Tuning a minibinder against a Fulvivirga response regulator

The target was a response regulator from Fulvivirga, possibly a single domain of it: MASKILVYDDDSDILEICKYILESRGYEVFTRQTCGQVLDDLKEVRPDAVIMDNWIPTIGGVRATQLIKQDEEFFKTPVLLFTASKNAQALAIEGGADDYMEKPFSLKAMEEAVKRLLSASN

The starting design was a 68-residue minibinder: MKKEKEYTKEELRAQLEFLMQLKYEIEYMEAKISREEREDLIKRVERIMVRLEKQLERKEREAEEEQQ

Co-folded model of the target and the binder:
């Protein structure tokens, strides 16, 4: 049974690239362009991990991550924060994200980070 | 509904470097991707790069004006 990855990014080209790459690695991938409905998305998808872009409307990736981690049902869902900002660690700590990746990063590093997230949640 | 983000020059450069690396990795990615699919992904990366390059050019121009 394939792990479910939910990816948030406001750029549809980024979402299609991520979807294709992750599906080629055997994941089932769901994408969203906004995060204001993040808890509803989690109820619908029930993902095994979330990839969250820091700069995503309407509330931002940090706040969306906080909502996940404060929710009684979904607080254990691993969240990987992507950012181009060099303060990535501080943003991840503020949101409660389980891990972060600063751009630029390789596809291999992304795949390994996702594997680590899924292993930790076991 | 989309809002243009106000990235710093450093953030724009980091994203462009990431996209250049991603384009290279997609071009040489081994596996079950057709030539047409590979070209589509590369075009998507290039579209993003063009948009960010324009933002970086604007930021560089603004910095020059501030030093005058």
């Amino acid at each position: 049974m394939a792990s479910k990855i939910l990816v948030y990014d406001d750029d549809s080209d980024i979402l299609e690239i991520c979807k294709y790459i992750l599906e080629s690695r055997g994941y089932e991938v769901f994408t969203r362009q906004t995060c204001g409905q993040v808890l509803d998305d989690l109820k619908e998808v029930r993902p095994d991990a979330v990839i969250m872009d820091n700069w995503i409307p309407t509330i931002g990736g940090v706040r969306a991550t906080q909502l996940i981690k404060q929710d009684e049902e979904f607080f254990k869902t691993p969240v990987l924060l992507f950012t181009a900002s060099k303060n990535a660690q501080a943003l991840a700590i503020e949101g409660g994200a389980d891990d972060y990746m600063e751009k630029p990063f390789s596809l291999k590093a992304m795949e390994e980070a996702v594997k680590r997230l899924l292993s930790a949640s076991n | 509904m989309k809002k243009e983000k106000e990235y710093t020059k450093e953030e724009l450069r980091a994203q462009l470097e990431f996209l250049m690396q991603l384009k290279y990795e997609i071009e040489y990615m081994e596996a079950k991707i057709s030539r047409e699919e590979r070209e589509d992904l590369i075009k998507r990366v290039e579209r993003i790069m063009v948009r960010l390059e324009k933002q970086l050019e604007r930021k560089e121009r603004e910095a020059e004006e501030e030093q005058q």

The binder laid two helices across the site. The first ran past the target's A84, S85 and K103 through L107, while the second faced its acidic D11, D13 and E16 and the neighboring I14, I17 and Y20. The binder's opening loop reached the target's W55. All structures and effects on binding here were a model's predictions, not measurements. Each round modified the best design so far, called the parent sequence.

1. From what the model said, Q21L likely enhanced binding. The glutamine in the first helix had only grazed the target's P104, F105 and S106, whereas leucine settled against F105 and S106. A nonpolar side chain presumably suited the spot beside that phenylalanine, and L21 was carried forward.

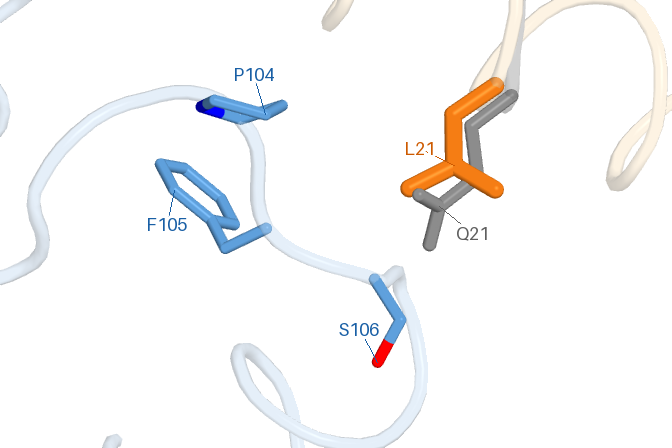
Q21L beside the target's P104, F105 and S106, with the old side chain gray, the new one orange and target residues blue. Dashes in these pictures mark polar contacts in a single prediction; the description keeps to bonds found in a majority of the models.

2. The takeaway for Y7M/F18W/A31V was that predicted binding improved. Tryptophan kept the phenylalanine's contacts with the target's K103, P104 and F105, reached I14 and hydrogen-bonded to the F105 backbone, which phenylalanine's ring cannot do. M7 still lay against the target's W55, V31 made no lasting contact, and the binder's K3 gained salt bridges to the target's D9 and D10. W18 was a plausible contributor but was not isolated. All three substitutions entered the parent sequence.

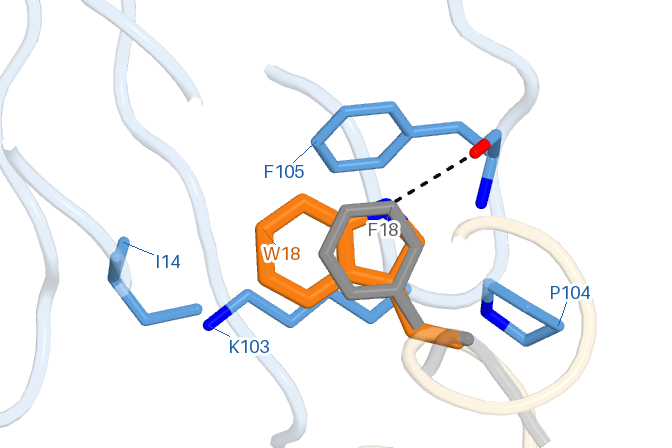
F18W with the target's I14, K103, P104 and F105.

3. The binder bearing R47D was predicted to stick far worse than the parent sequence. This second-helix arginine had formed a salt bridge with the target's D13. Aspartate lost it and put a negative charge near an acidic patch, a likely source of repulsion. The binder's K3 also lost salt bridges.

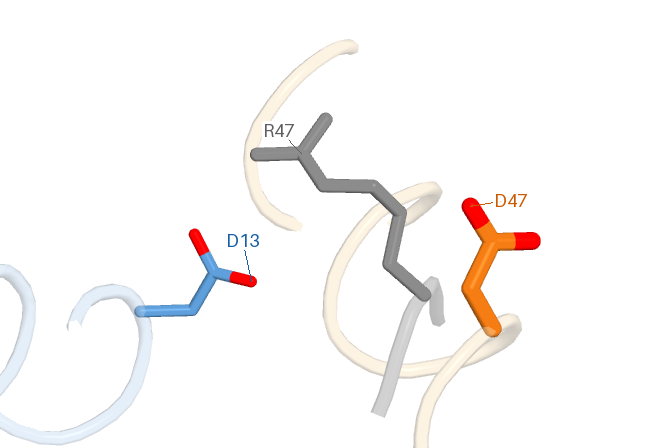
R47D with the target's D13.

4. Seemingly, the K3H/Q15K/R44T variant's modelled affinity was far lower than the parent's. H3 gave up the lysine's salt bridges to the target's D9, D10 and D53. T44 touched only the target's E16, whereas arginine had also covered I17 and paired with D13. The binder shifted, and K15 left the target's K103 for D11 and D13, new salt bridges that apparently did not compensate.

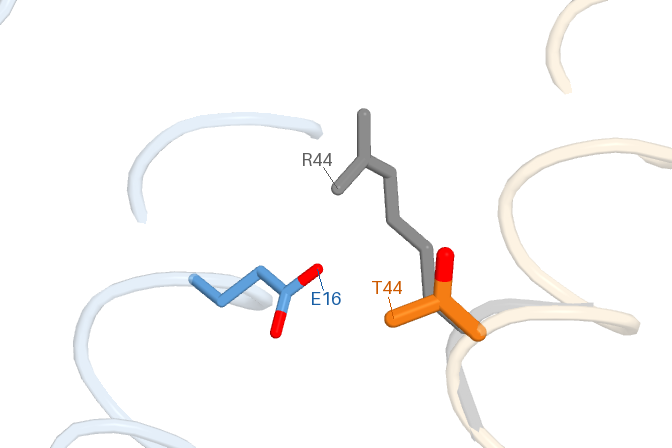
R44T with the target's E16, the old binder laid onto the new pose.

5. According to the model, L19F/E25K/R44A likely diminished binding greatly. No reliable arrangement of the complex emerged, so new contacts could not be read. L19 had only brushed the target, but E25 had hydrogen-bonded to the backbone of the target's L107 and R44 had paired with its D13. Losing both could have been responsible.

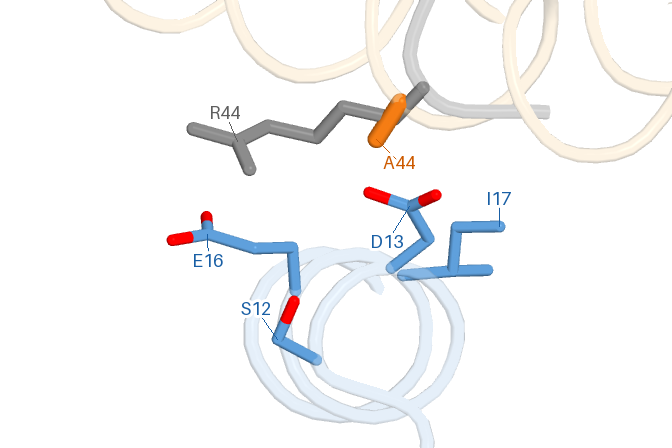
R44A with the target's S12, D13, E16 and I17.

6. For K3A/L19M/R44Y, predicted binding deteriorated. Tyrosine still covered the target's D13, E16 and I17 but could not form the arginine's salt bridge. A3 lost the lysine's charge pairs, and M19 stayed clear of the target. Removing positive charge from acidic surroundings was a plausible cause.

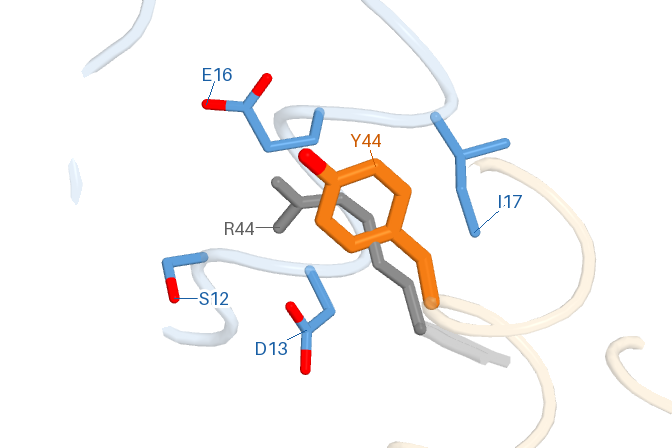
R44Y with the target's S12, D13, E16 and I17.

7. The binder carrying E11W/L22V/R51S was expected to hold on far worse than the parent sequence. W11 still touched the target's W55 and A84 but lacked the glutamate's hydrogen bonds to W55 and S85. The shorter V22 kept the target's L107 but lost I17, and S51 gave up a salt bridge to its D11. With losses in both helices, no single substitution could be blamed.

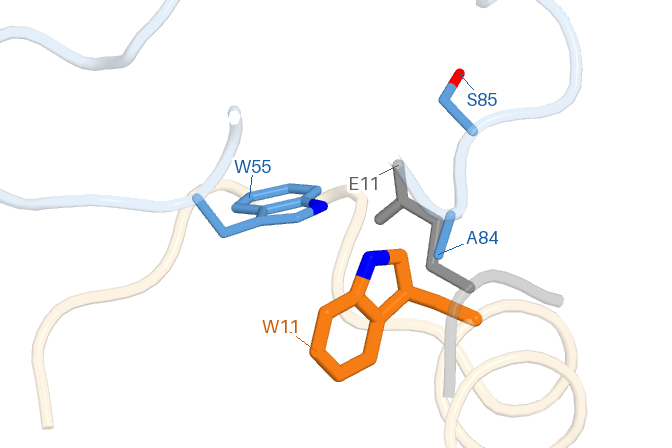
E11W with the target's W55, A84 and S85.

8. The L41M variant's computed affinity was about the same as the parent's. Methionine, like leucine, rested against the target's I17 and Y20, suggesting that either nonpolar side chain served at this second-helix position. The parent sequence kept L41.

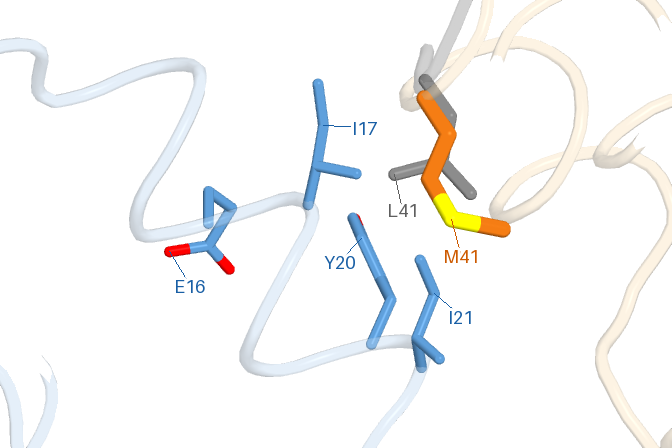
L41M with the target's E16, I17, Y20 and I21.

9. By the model's account, E25A likely weakened binding. Alanine still touched the target's L107 but lost S106 and the hydrogen bond to the L107 backbone. That suggested the glutamate's carboxylate was useful as an acceptor for a backbone NH, although the binder's distant K3 lost salt bridges too.

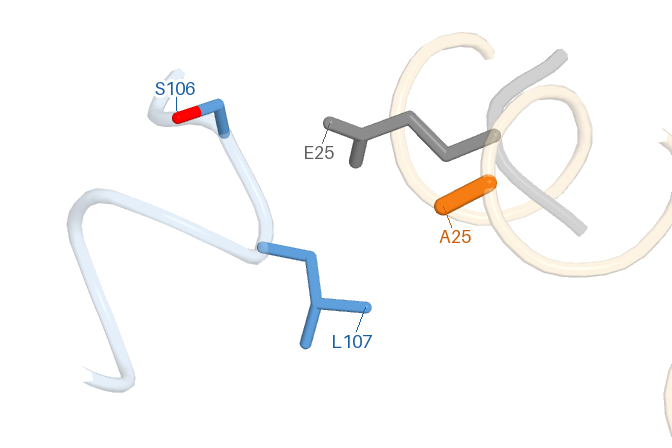
E25A with the target's S106 and L107.

10. With A14V, the upshot was that predicted binding worsened. Valine kept the alanine's contact with the target's A84 and added K103, while the binder's K3 lost salt bridges. The local contacts did not explain the decline. Perhaps a branched side chain fitted this part of the first helix poorly.

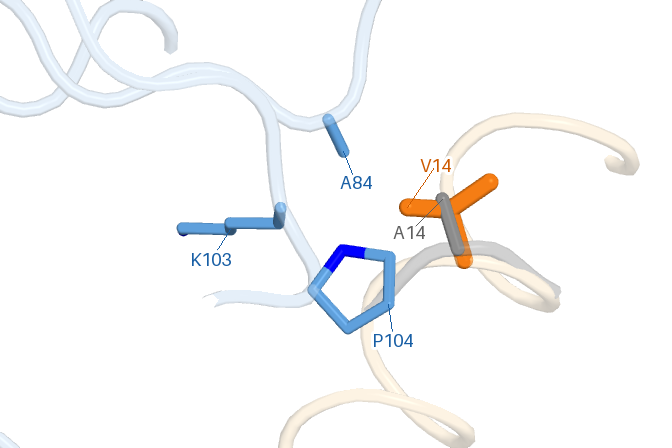
A14V with the target's A84, K103 and P104.

11. The binder bearing Q15E/R44Y/E65A was predicted to stick far worse than the parent sequence. E15 turned a hydrogen bond with the target's K103 into a salt bridge, and position 65 remained out of contact. Y44 again preserved the arginine's footprint without its charge pairing to the target's D13, making it the likeliest suspect.

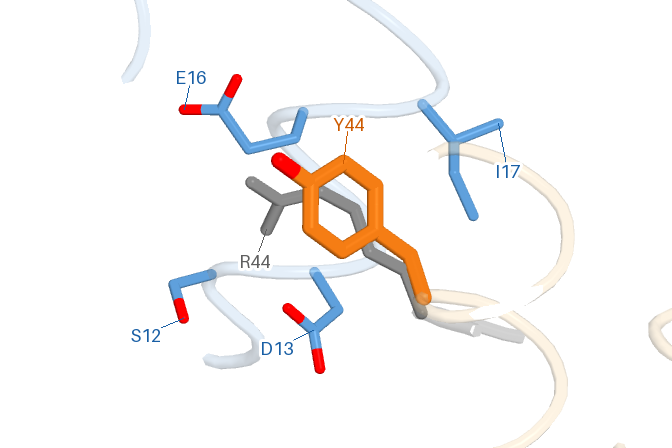
R44Y with the target's S12, D13, E16 and I17.

12. Seemingly, the K32G/I48V/Q55T variant's modelled affinity was higher than the parent's. In the loop between the helices, lysine had scarcely reached the target's Y20, but glycine hydrogen-bonded to it through the backbone, perhaps thanks to its flexibility. The smaller V48 retained the target's D11, D13 and I14, and the binder's V45 gained contact with the target's I17. T55, like the glutamine, sat outside the interface. The credit could not be divided, and all three joined the parent sequence.

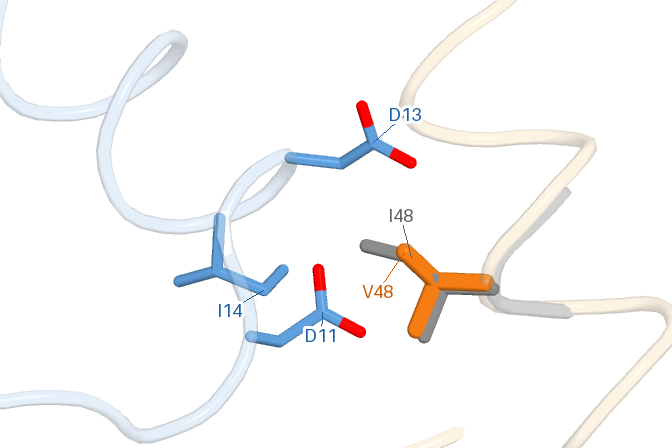
I48V with the target's D11, D13 and I14.

13. From what the model said, E6W/M7L/V48L likely diminished binding. Both new loop residues still touched the target's W55, but the binder's E11 lost its hydrogen bond to it. L48 kept the target's D11 and I14 but lost D13. The bulkier W6 or L48 may have displaced useful neighbors.

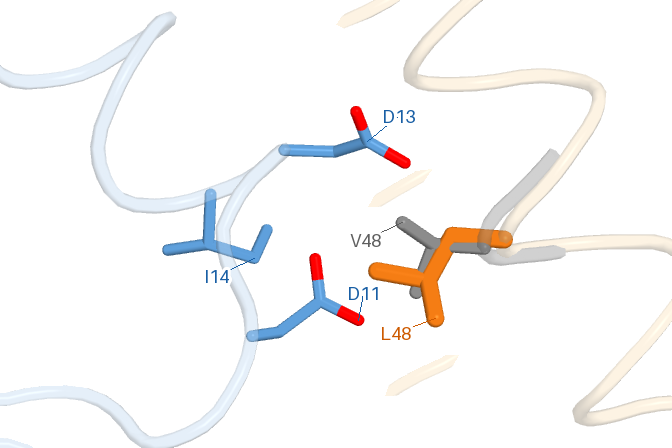
V48L with the target's D11, D13 and I14.

14. The takeaway for E11V/L22F/E25R was that predicted binding deteriorated sharply. The binder shifted: V11 left the target's W55, A84 and S85 for P104, and F22 moved from its L107 to I17, Y20 and I21. R25 lost its hold altogether. Neither valine nor arginine could stand in for a glutamate as a hydrogen-bond acceptor, which may have unseated the first helix.

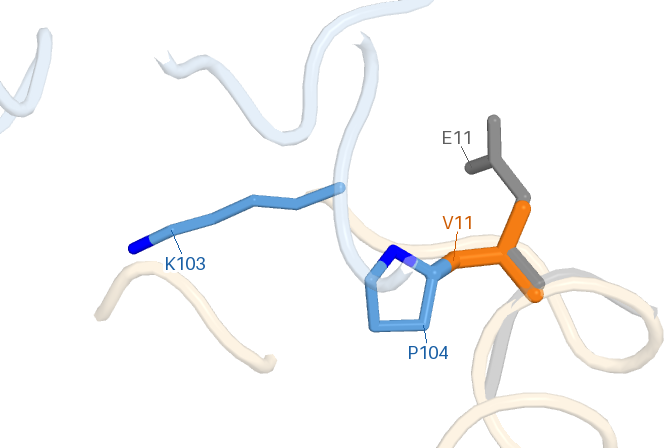
E11V with the target's K103 and P104, the old binder laid onto the new pose.

15. The binder carrying M7I/I26V/A33 in place of I33, or M7I/I26V/I33A, was expected to bind worse than the parent sequence. I7 still met the target's W55 and A33 its Y20, while V26 lost a marginal contact with its I17. These small changes explained little, though the binder's K3 again lost salt bridges to the target's D9 and D10.

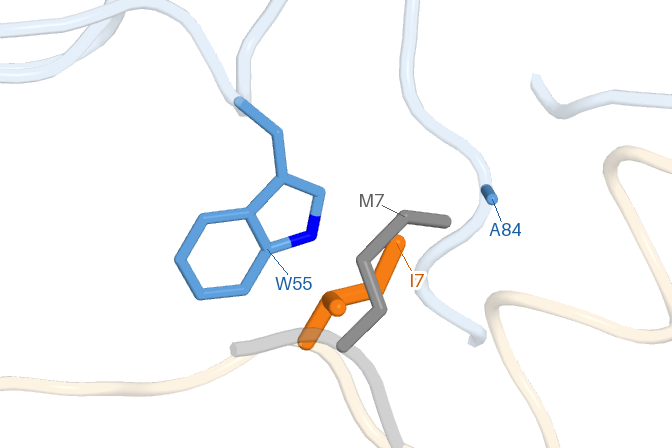
M7I with the target's W55 and A84.

16. The A14S/Q15E/E37I variant's computed affinity roughly matched the parent's, so it was not adopted. Small, unbranched serine stayed against the target's A84, and E15 formed a salt bridge with its K103. I37 kept contact with the target's Y20 without the glutamate's hydrogen bond. Tolerance of E15 here strengthened the suspicion of R44Y in round 11.

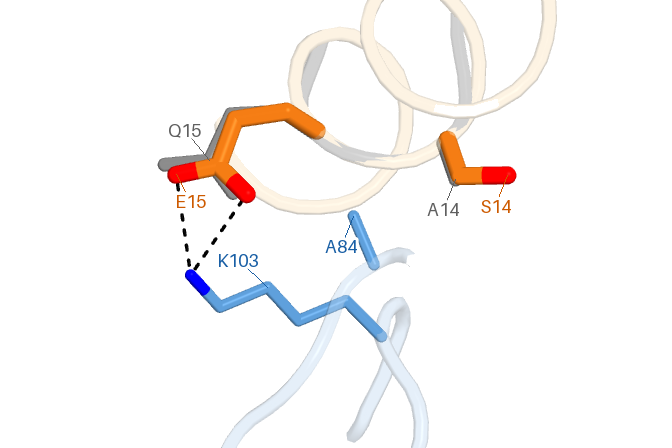
A14S and Q15E with the target's A84 and K103.

17. According to the model, E11H/L21V/R47K likely reduced binding greatly. H11 remained against the target's W55, A84 and S85 but lost the hydrogen bond to W55. The shorter V21 merely skimmed the target's F105 and S106, much as the original glutamine had. K47 preserved the salt bridge to the target's D13, so the other two substitutions seemed likelier causes.

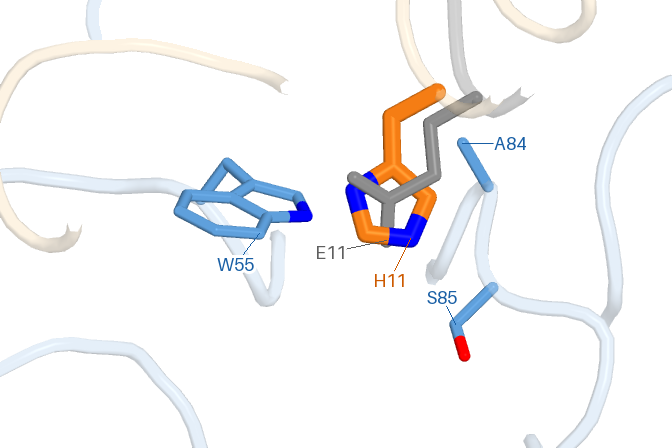
E11H with the target's W55, A84 and S85.

18. For E37I, predicted binding held about steady. Isoleucine lay against the target's Y20 without the glutamate's hydrogen bond, suggesting that the bond was dispensable or that nonpolar contact made up for it. The parent sequence kept E37.

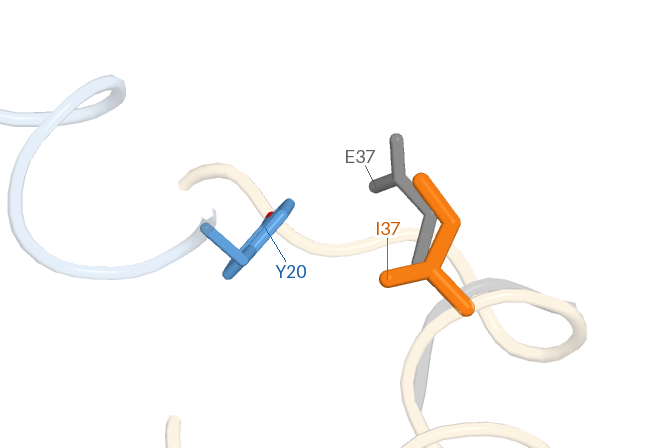
E37I with the target's Y20.

The best design came from round 12 and carried Y7M/F18W/Q21L/A31V/K32G/I48V/Q55T. It was predicted to bind far better than the starting design, with a confidently modelled interface.

Its sequence was: MKKEKEMTKEELRAQLEWLMLLKYEIEYMEVGISREEREDLIKRVERVMVRLEKTLERKEREAEEEQQ

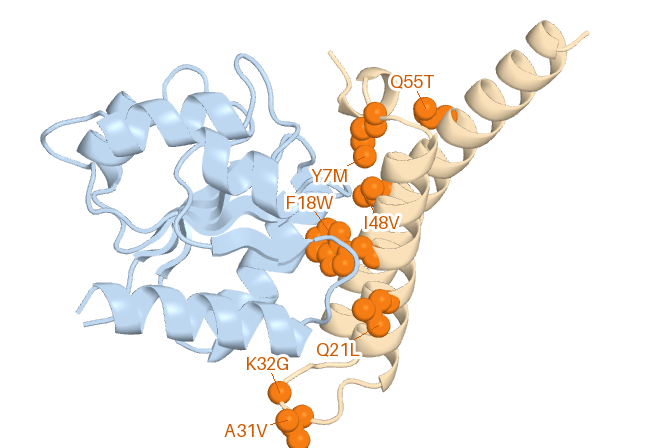
The whole final complex, with the target pale blue, the binder pale orange and side chains that differ from the start as orange spheres.

The predictions favored a binder that met the target's acidic residues with positive charge: R47 and R44 at D13, R51 at D11, and K3 at D9, D10 and D53. Of these, only binder position 47 was tested alone. Along the target's K103 through L107, they favored leucine at binder position 21, a hydrogen-bonding glutamate at 25 and, as part of a combined change, tryptophan at 18.

Less directly, they supported the binder's E11 beside the target's W55, G32 beside its Y20 and V48 beside its I14. Binder position 14 seemed to need a small, unbranched residue, while 37 tolerated isoleucine and 41 methionine. The predictions argued against putting negative charge near the target's D13, shortening the binder's L21, or trading its charged and hydrogen-bonding side chains at 11, 25 and 44 for ones that merely touched the same surface.